An arginine at the end of a helix, just before a short tail of leucines and prolines, is the landmark of this site on 3-dehydroquinate dehydratase from Nitrosococcus oceani. Around it lie hydrophobic side chains, a few acidic ones and the enzyme's N terminus.

The target sequence: MANLLVIHGPNLNLLGTREPKYYGSITLEAINSNLTHQAAQAGHHLTCFQANAEHILIEQIHSAAHQDIAFIIINPAAFTHTSIALRDALAAVAIPFIEVHLSNVHRREAFRRHSYFSDIAEGVISGLGPTGYELALQAVFARLLPP

The starting binder, a nanobody: QVQLVESGGGLVQPGGSLRLSCAASGFTFSSFSSYNMGWFRQAPGQGLEAVAAIYAGNGATYYADSVKGRFTISRDNSKNTLYLQMNSLRAEDTAVYYCAARAVSGRYEGAGLAYWGQGTLVTVSS

Backbone model:
């Protein structure tokens, strides 16, 4: 039994309504419901959080340290390439996490290949769309004690 | 290979206390602090029950509802030892108690494997 947290960075609240050829038509709500359900079926509790503002994401990470969160799944979105502050928040709370990206950052602009998170993440999943979240959750289950 | 050895079990009266220890050794690619650890128990004729867990990183904890407020899990990374302080013991706490560990990292030694101790018997009886 573990408490799990999924964090979604900027603009991910618009999934299913913008740029469907890059991100498909699935909504963030659908992703969150599926992950919450899969965690519950595995005997865990999972909550999801999305924000566009850097400081709000940082505060959520700080709060996780007081909520007995055992593992984080984070899609930092654009903050992947810019936010030392968000990286430092994750390092400070020392909660293990998996980094997820919907698109394959290696097929895009060169600046998207650098991440401030990948060197401290337990793993990185990139380019598998919404399925990447489910795969990250399976990897989390493999790192938890048996239910 | 990681090894876990439990100790501290025995016979105790209802309302009494025991402290279980689990000494860990055999780490090759990781340290004790990088493991999620916990206590499980099995009463006669029952399946395994998760009792308490302490997670790597900031030390988040989990307790089964049946033991909340009576049992305390802790770890001492300098001694590679996990503890379970059991207070206000009841007859239904009678079981074999097992220590378990699983690495957080995807390194070879931790991927998909849980390590178990041999168990220590706790009997709560008048």
């Amino acid at each position: 039994m573990a408490n799990l947290l999924v964090i979604h960075g900027p603009n991910l609240n618009l999934l299913g309504t913008r740029e469907p050829k890059y991100y498909g038509s699935i909504t963030l709500e659908a992703i969150n419901s599926n992950l919450t359900h899969q965690a519950a079926q595995a005997g865990h509790h999972l909550t999801c959080f999305q924000a566009n503002a850097e400081h709000i994401l940082i505060e959520q990470i700080h709060s996780a340290a007081h909520q007995d969160i055992a593992f984080i799944i984070i899609n930092p979105a654009a903050f992947t390439h810019t936010s030392i502050a968000l990286r430092d928040a994750l390092a400070a709370v020392a909660i293990p996490f998996i980094e997820v990206h919907l698109s394959n950052v290696h097929r895009r602009e060169a600046f998207r290949r650098h991440s401030y998170f990948s060197d401290i993440a337990e793993g990185v999943i990139s380019g598998l769309g919404p399925t990447g979240y489910e795969l990250a959750l399976q990897a989390v289950f493999a790192r938890l004690l048996p239910p | 290979q990681v090894q876990l050895v439990e100790s501290g079990g025995g016979l105790v009266q209802p309302g009494g206390s025991l402290r279980l220890s689990c000494a860990a050794s055999g780490f090759t690619f990781s340290s004790f602090s990088s493991y999620n650890m916990g206590w499980f128990r099995q009463a006669p004729g029952q399946g395994l029950e998760a009792v308490a867990a302490i997670y790597a990183g900031n030390g988040a904890t989990y307790y089964a509802d049946s033991v909340k407020g009576r049992f305390t899990i802790s770890r001492d990374n300098s001694k590679n030892t996990l503890y379970l302080q059991m207070n206000s013991l009841r007859a239904e706490d009678t079981a074999v108690y097992y220590c378990a560990a699983r690495a957080v990292s995807g390194r070879y030694e931790g991927a998909g494997l849980a390590y178990w101790g041999q168990g220590t018997l706790v009997t709560v009886s008048s």

Numbering runs sequentially along each chain and follows no antibody scheme. All structures and binding effects here are computed, with nothing measured in the lab.

The nanobody's CDR1 and CDR3 loops meet the landmark, target Arg143, while CDR2 reaches target Met1 and Asp68. Each variant is built from the running best, initially this starting design, and compared with it.

## Ser105Thr

Binder Ser105 in CDR3 grazes target Glu122 and Arg143. What does the extra methyl group of Ser105Thr do?

Result: The substitution is predicted to be tolerated, with no real change, and is not kept. Threonine hydrogen-bonds to target Glu122, but CDR2 loses hydrogen bonds to target Met1 and Asp68, which may cancel the gain.

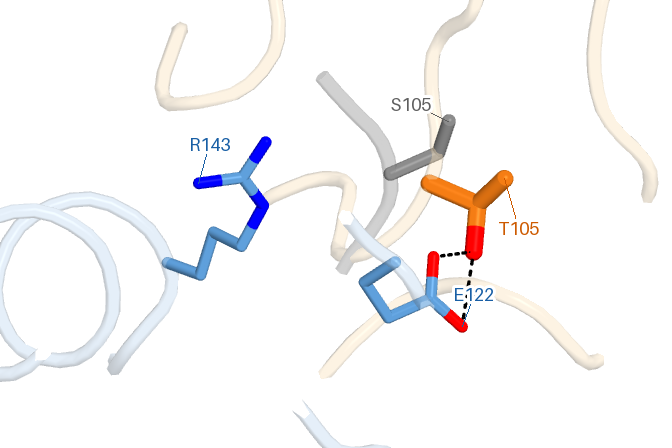
Ser105Thr, with the old side chain in gray, the new one in orange and target Glu122 and Arg143 in blue. Throughout, dashed lines are the polar contacts of just the one model drawn; the description keeps to bonds found in a majority of the models.

## Ala103Gly, Ala111Gln and Gly112Pro

In CDR3, Ala103 brushes target Arg143, Gly112 brushes target Ala142, and Ala111 has no lasting contact. How do Ala103Gly, Ala111Gln and Gly112Pro fare together?

Result: The trio is predicted to be damaging and is dropped. None of the new residues gains a contact. Hydrogen bonds form elsewhere in CDR3, but framework Phe40 leaves the target's tail and binder Thr61 loses its bond to target Asp68. Altered loop flexibility may be shifting the fit.

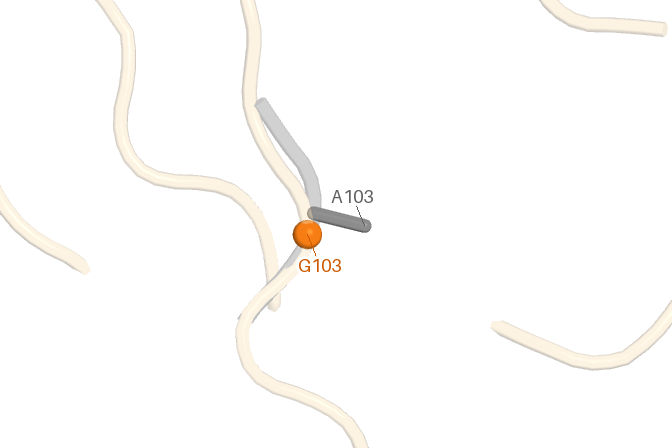
Ala103Gly, with no target residue near enough to draw.

## Ala60Tyr

Binder Ala60 in CDR2 rests against target Asp68. What happens when Ala60Tyr puts a ring there?

Result: This variant is predicted to be severely damaging and is discarded. It cannot be placed reliably on the target, so no contacts explain the drop.

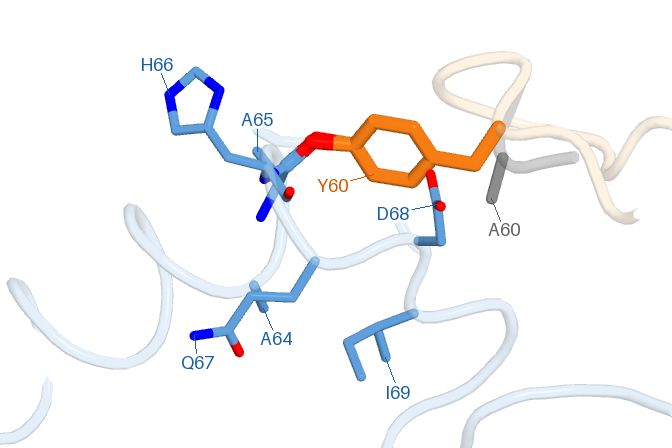
Ala60Tyr with the target stretch from Ala64 to Ile69.

## Gly38Asp, Tyr55Trp and Arg102Phe

Binder Gly38 skims target Leu145. Binder Tyr55 hydrogen-bonds to the backbone of target Met1 and lies against target Ala2, Ala70 and Leu144. Binder Arg102 runs along target Arg143 and Leu144, bonding to the latter's backbone. What follows from Gly38Asp, Tyr55Trp and Arg102Phe?

Result: The combination is predicted to be highly damaging, and the running best stands. No dependable binding arrangement emerges. Losing the tyrosine and arginine hydrogen bonds is a plausible cause, though no substitution is isolated.

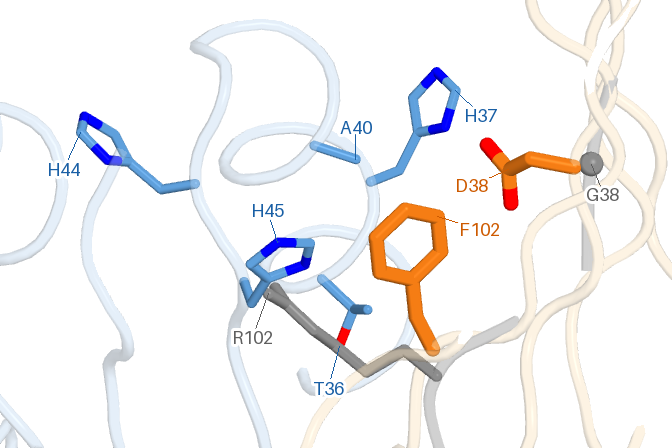
Arg102Phe and Gly38Asp, with the old binder overlaid on the new pose, near target Thr36, His37, Ala40, His44 and His45.

## Met37Tyr and Gly38Trp

Met37 and Gly38 in CDR1 both lightly touch target Leu145. What do the aromatic substitutions Met37Tyr and Gly38Trp change?

Result: Predicted to be tolerated but no better, the pair is left behind. The tyrosine finds no steady partner, while the tryptophan covers target Leu145, Pro146 and Pro147. Binder Phe40 gives up the first two for the last, so one ring may simply be taking over from another.

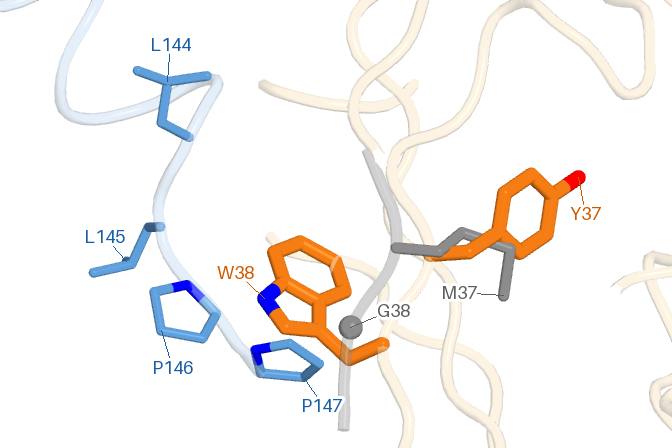
Gly38Trp and Met37Tyr beside target Leu144 through Pro147.

## Gly106Trp and Gly112Ile

Binder Gly106 and Gly112 sit at the fringes of target Arg143 and Ala142, respectively. How does CDR3 respond to Gly106Trp and Gly112Ile?

Result: The added bulk is predicted to be damaging and is not retained. Tryptophan only grazes target Arg143, and isoleucine has no stable contact. Despite some gains elsewhere, binder Phe40 loses the tail and binder Val104 loses target Phe71, suggesting disturbed hydrophobic packing.

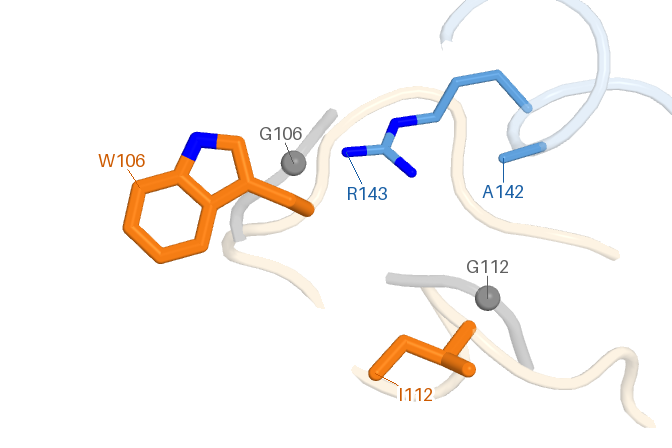
Gly106Trp and Gly112Ile with target Ala142 and Arg143.

## Ala60Tyr and Ala101Trp

Binder Ala60 leans on target Asp68, and binder Ala101 just reaches target Leu145. What if Ala60Tyr comes with Ala101Trp?

Result: This pairing is predicted to be slightly damaging and is set aside. The tyrosine still meets target Asp68, and the tryptophan hardly engages target Leu145. Contacts elsewhere come and go, without explaining why this is so much milder than Ala60Tyr alone.

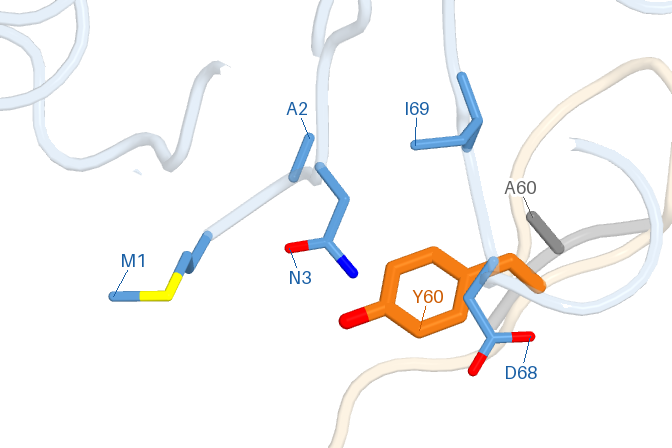
Ala60Tyr among target Met1, Ala2, Asn3, Asp68 and Ile69.

## Ser105Trp

Binder Ser105 makes only glancing contact with target Glu122 and Arg143. What does the much larger side chain of Ser105Trp do?

Result: Tryptophan is predicted to be damaging, so serine stays. The ring lies against target Glu122, and the binder gains contacts with the tail. Perhaps covering a carboxylate without the hydrogen bond that threonine offered carries a cost.

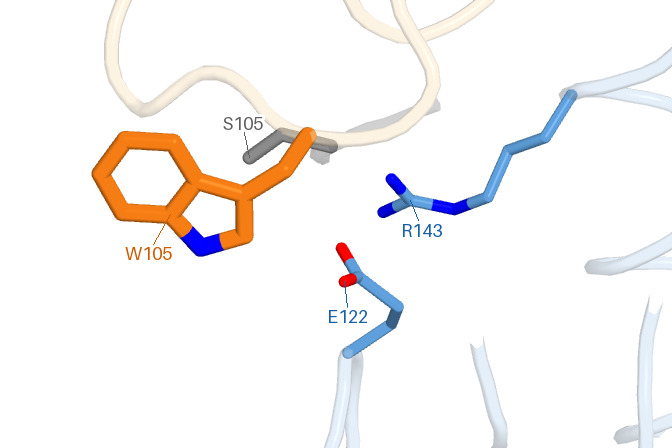
Ser105Trp next to target Glu122 and Arg143.

## Tyr55Gly and Ala114Ile

Binder Tyr55 bridges target Met1, Ala2, Ala70 and Leu144, whereas Ala114 in CDR3 has no regular partner. Where do Tyr55Gly and Ala114Ile lead?

Result: Together they are predicted to be severely damaging, and neither is kept. The modelled complex is uncertain. Removing the ring that spans both ends of the target chain is the likelier cause, although it is not tested alone.

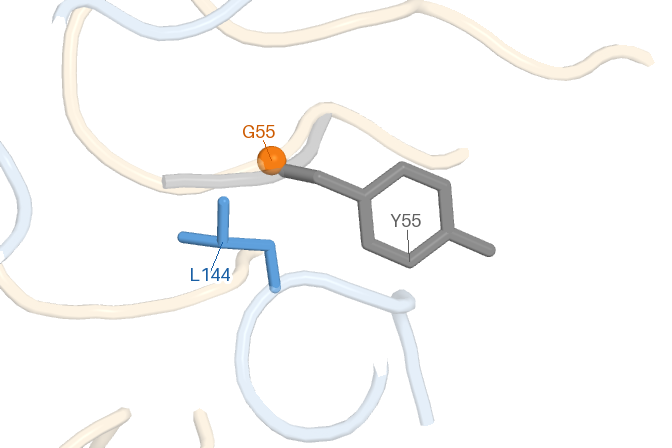
Tyr55Gly near target Leu144, with the old binder overlaid on the new pose.

## Ala103Gly and Ala111Gln

Binder Ala103 grazes target Arg143, and binder Ala111 lacks a steady contact. How do Ala103Gly and Ala111Gln behave with binder Gly112 left in place?

Result: The pair is predicted to be slightly advantageous and becomes the running best. Both residues only brush target Arg143, so contacts do not explain the gain. Comparison with the earlier trio points to Gly112Pro as the liability in that setting.

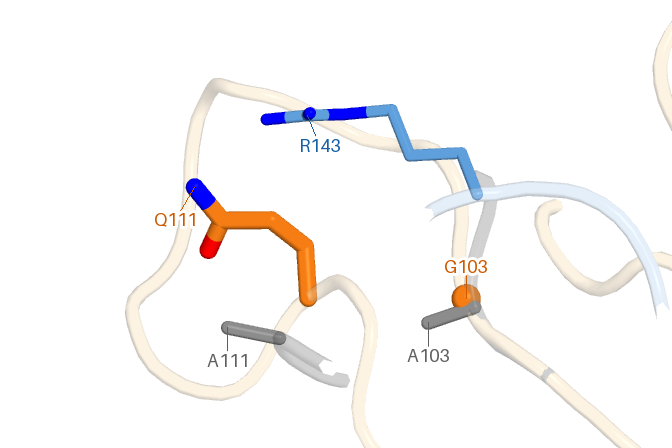
Ala103Gly and Ala111Gln with target Arg143.

## Tyr55Val, Asn58Val and Val104Asp

Binder Tyr55 holds the target's N terminus, and binder Asn58 loosely borders target Ala64, Ala65, Ile69 and Val93 through Ile95. Binder Val104 sits on target Phe71 and Pro96. What comes of Tyr55Val, Asn58Val and Val104Asp?

Result: Predicted to be highly damaging, this variant is dropped. It yields no trustworthy placement. Losing the tyrosine and putting a charge on a hydrophobic patch could both hurt, but the effects cannot be separated.

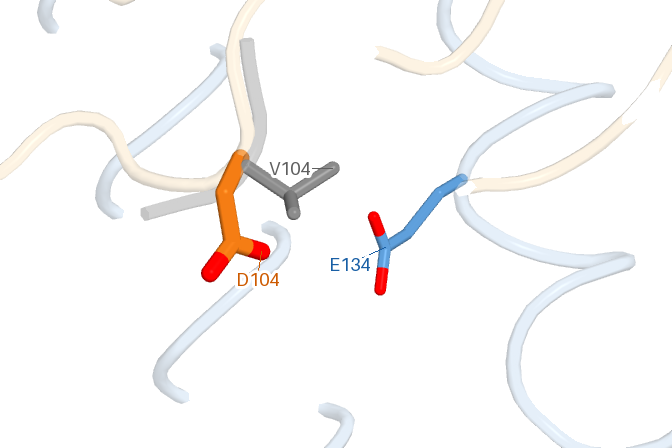
Val104Asp near target Glu134, with the old binder overlaid on the new pose.

## Asn58Gly

Asn58 in CDR2 skirts target Ala64, Ala65, Ile69 and Val93 through Ile95. What happens when Asn58Gly removes its side chain?

Result: Glycine is predicted to be advantageous and joins the running best. It lightly touches target Val93, Ala94 and Ile95, while binder Arg102 settles against target Leu144. A polar amide may suit this nonpolar neighborhood poorly, and glycine may let the backbone approach more comfortably.

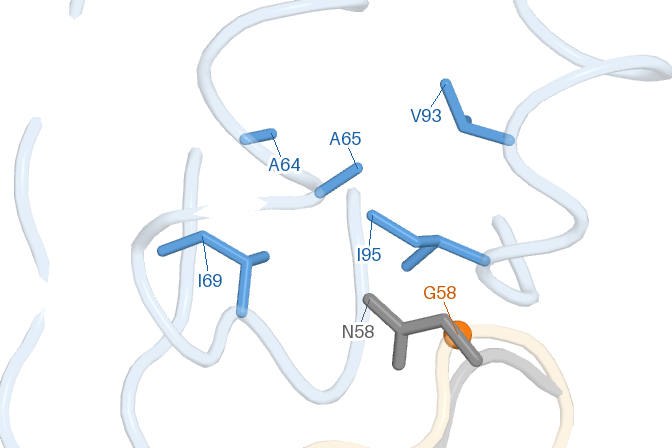
Asn58Gly with target Ala64, Ala65, Ile69, Val93 and Ile95.

## Met37Tyr, Arg102Ile and Gln111Tyr

Binder Met37 skims target Leu145. Binder Arg102 and Gln111 both now rest on target Arg143, and the former also contacts target Leu144 and bonds to its backbone. How do Met37Tyr, Arg102Ile and Gln111Tyr fare?

Result: The set is predicted to be severely damaging and goes no further. No reliable complex is found. Isoleucine cannot supply arginine's side-chain hydrogen bond, a possible cause shared with the Arg102Phe variant, though both carry other substitutions.

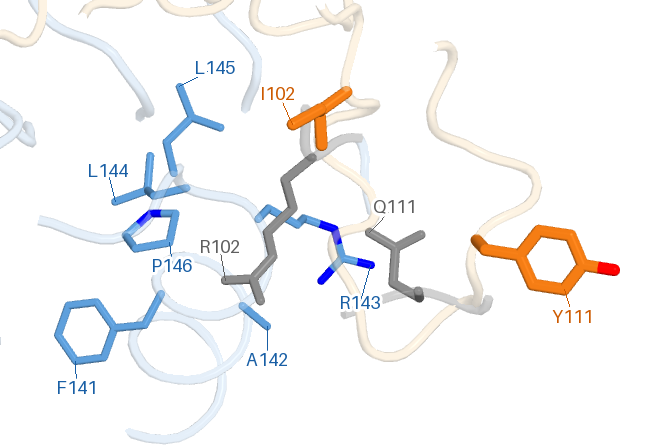
Arg102Ile and Gln111Tyr along target Phe141 through Pro146.

## Ser105Thr, Gly112Pro and Ala114Leu

In CDR3, Ser105 grazes target Glu122 and Arg143, Gly112 grazes target Ala142, and Ala114 has no lasting contact. What do Ser105Thr, Gly112Pro and Ala114Leu do together?

Result: They are predicted to be advantageous and are carried into the running best. Threonine hydrogen-bonds to target Glu122, proline rests on target Arg143, and leucine meets target Pro146. These gains seem to outweigh binder Gly106 losing its bond to target Glu122 and binder Gln111 leaving target Arg143. No single substitution can claim the credit.

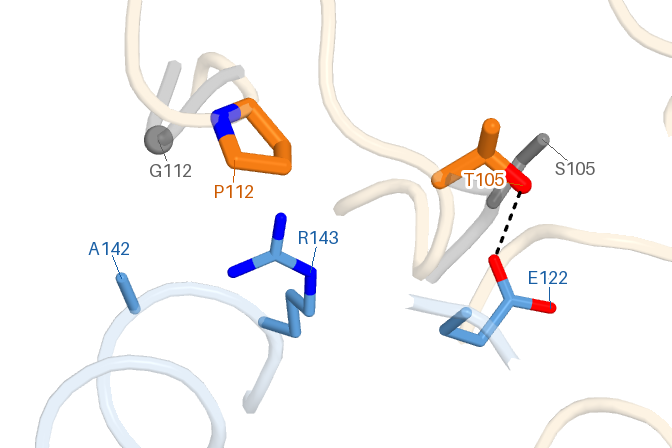
Ser105Thr and Gly112Pro with target Glu122, Ala142 and Arg143.

## What this target wants

The overall best design: QVQLVESGGGLVQPGGSLRLSCAASGFTFSSFSSYNMGWFRQAPGQGLEAVAAIYAGGGATYYADSVKGRFTISRDNSKNTLYLQMNSLRAEDTAVYYCAARGVTGRYEGQPLLYWGQGTLVTVSS

It carries Asn58Gly, Ala103Gly, Ser105Thr, Ala111Gln, Gly112Pro and Ala114Leu. Together these are predicted to be strongly advantageous over the start, and the interface is modelled with confidence.

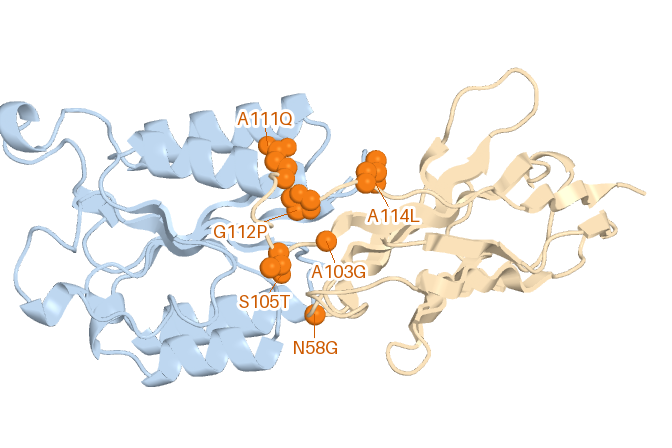
The final complex, with the target in pale blue, the binder in pale orange and side chains that differ from the start as orange spheres.

The predictions favor a binder that hydrogen-bonds to exposed target backbone. Binder Asn36 and Val104 do so at target Arg143, binder Tyr55 at target Met1, binder Arg102 at target Ala142 and Leu144, and binder Gly58 at target Ala94. That glycine is the only substitution shown to help on its own.

Around these bonds, the predictions favor nonpolar side chains on nonpolar patches: binder Val104 on target Phe71 and Pro96, and binder Phe40 and Leu114 on target Pro146. The acidic residues take hydrogen bonds, target Glu122 from binder Thr105 and target Asp68 from the backbone of binder Thr61.

They disfavor replacing binder Tyr55, Arg102 or Val104, although that evidence comes only from combined substitutions. Large rings at binder positions 60 and 105 are also best avoided. Proline at binder position 112 appears in both a loss and a gain, so it should be judged together with its neighbors.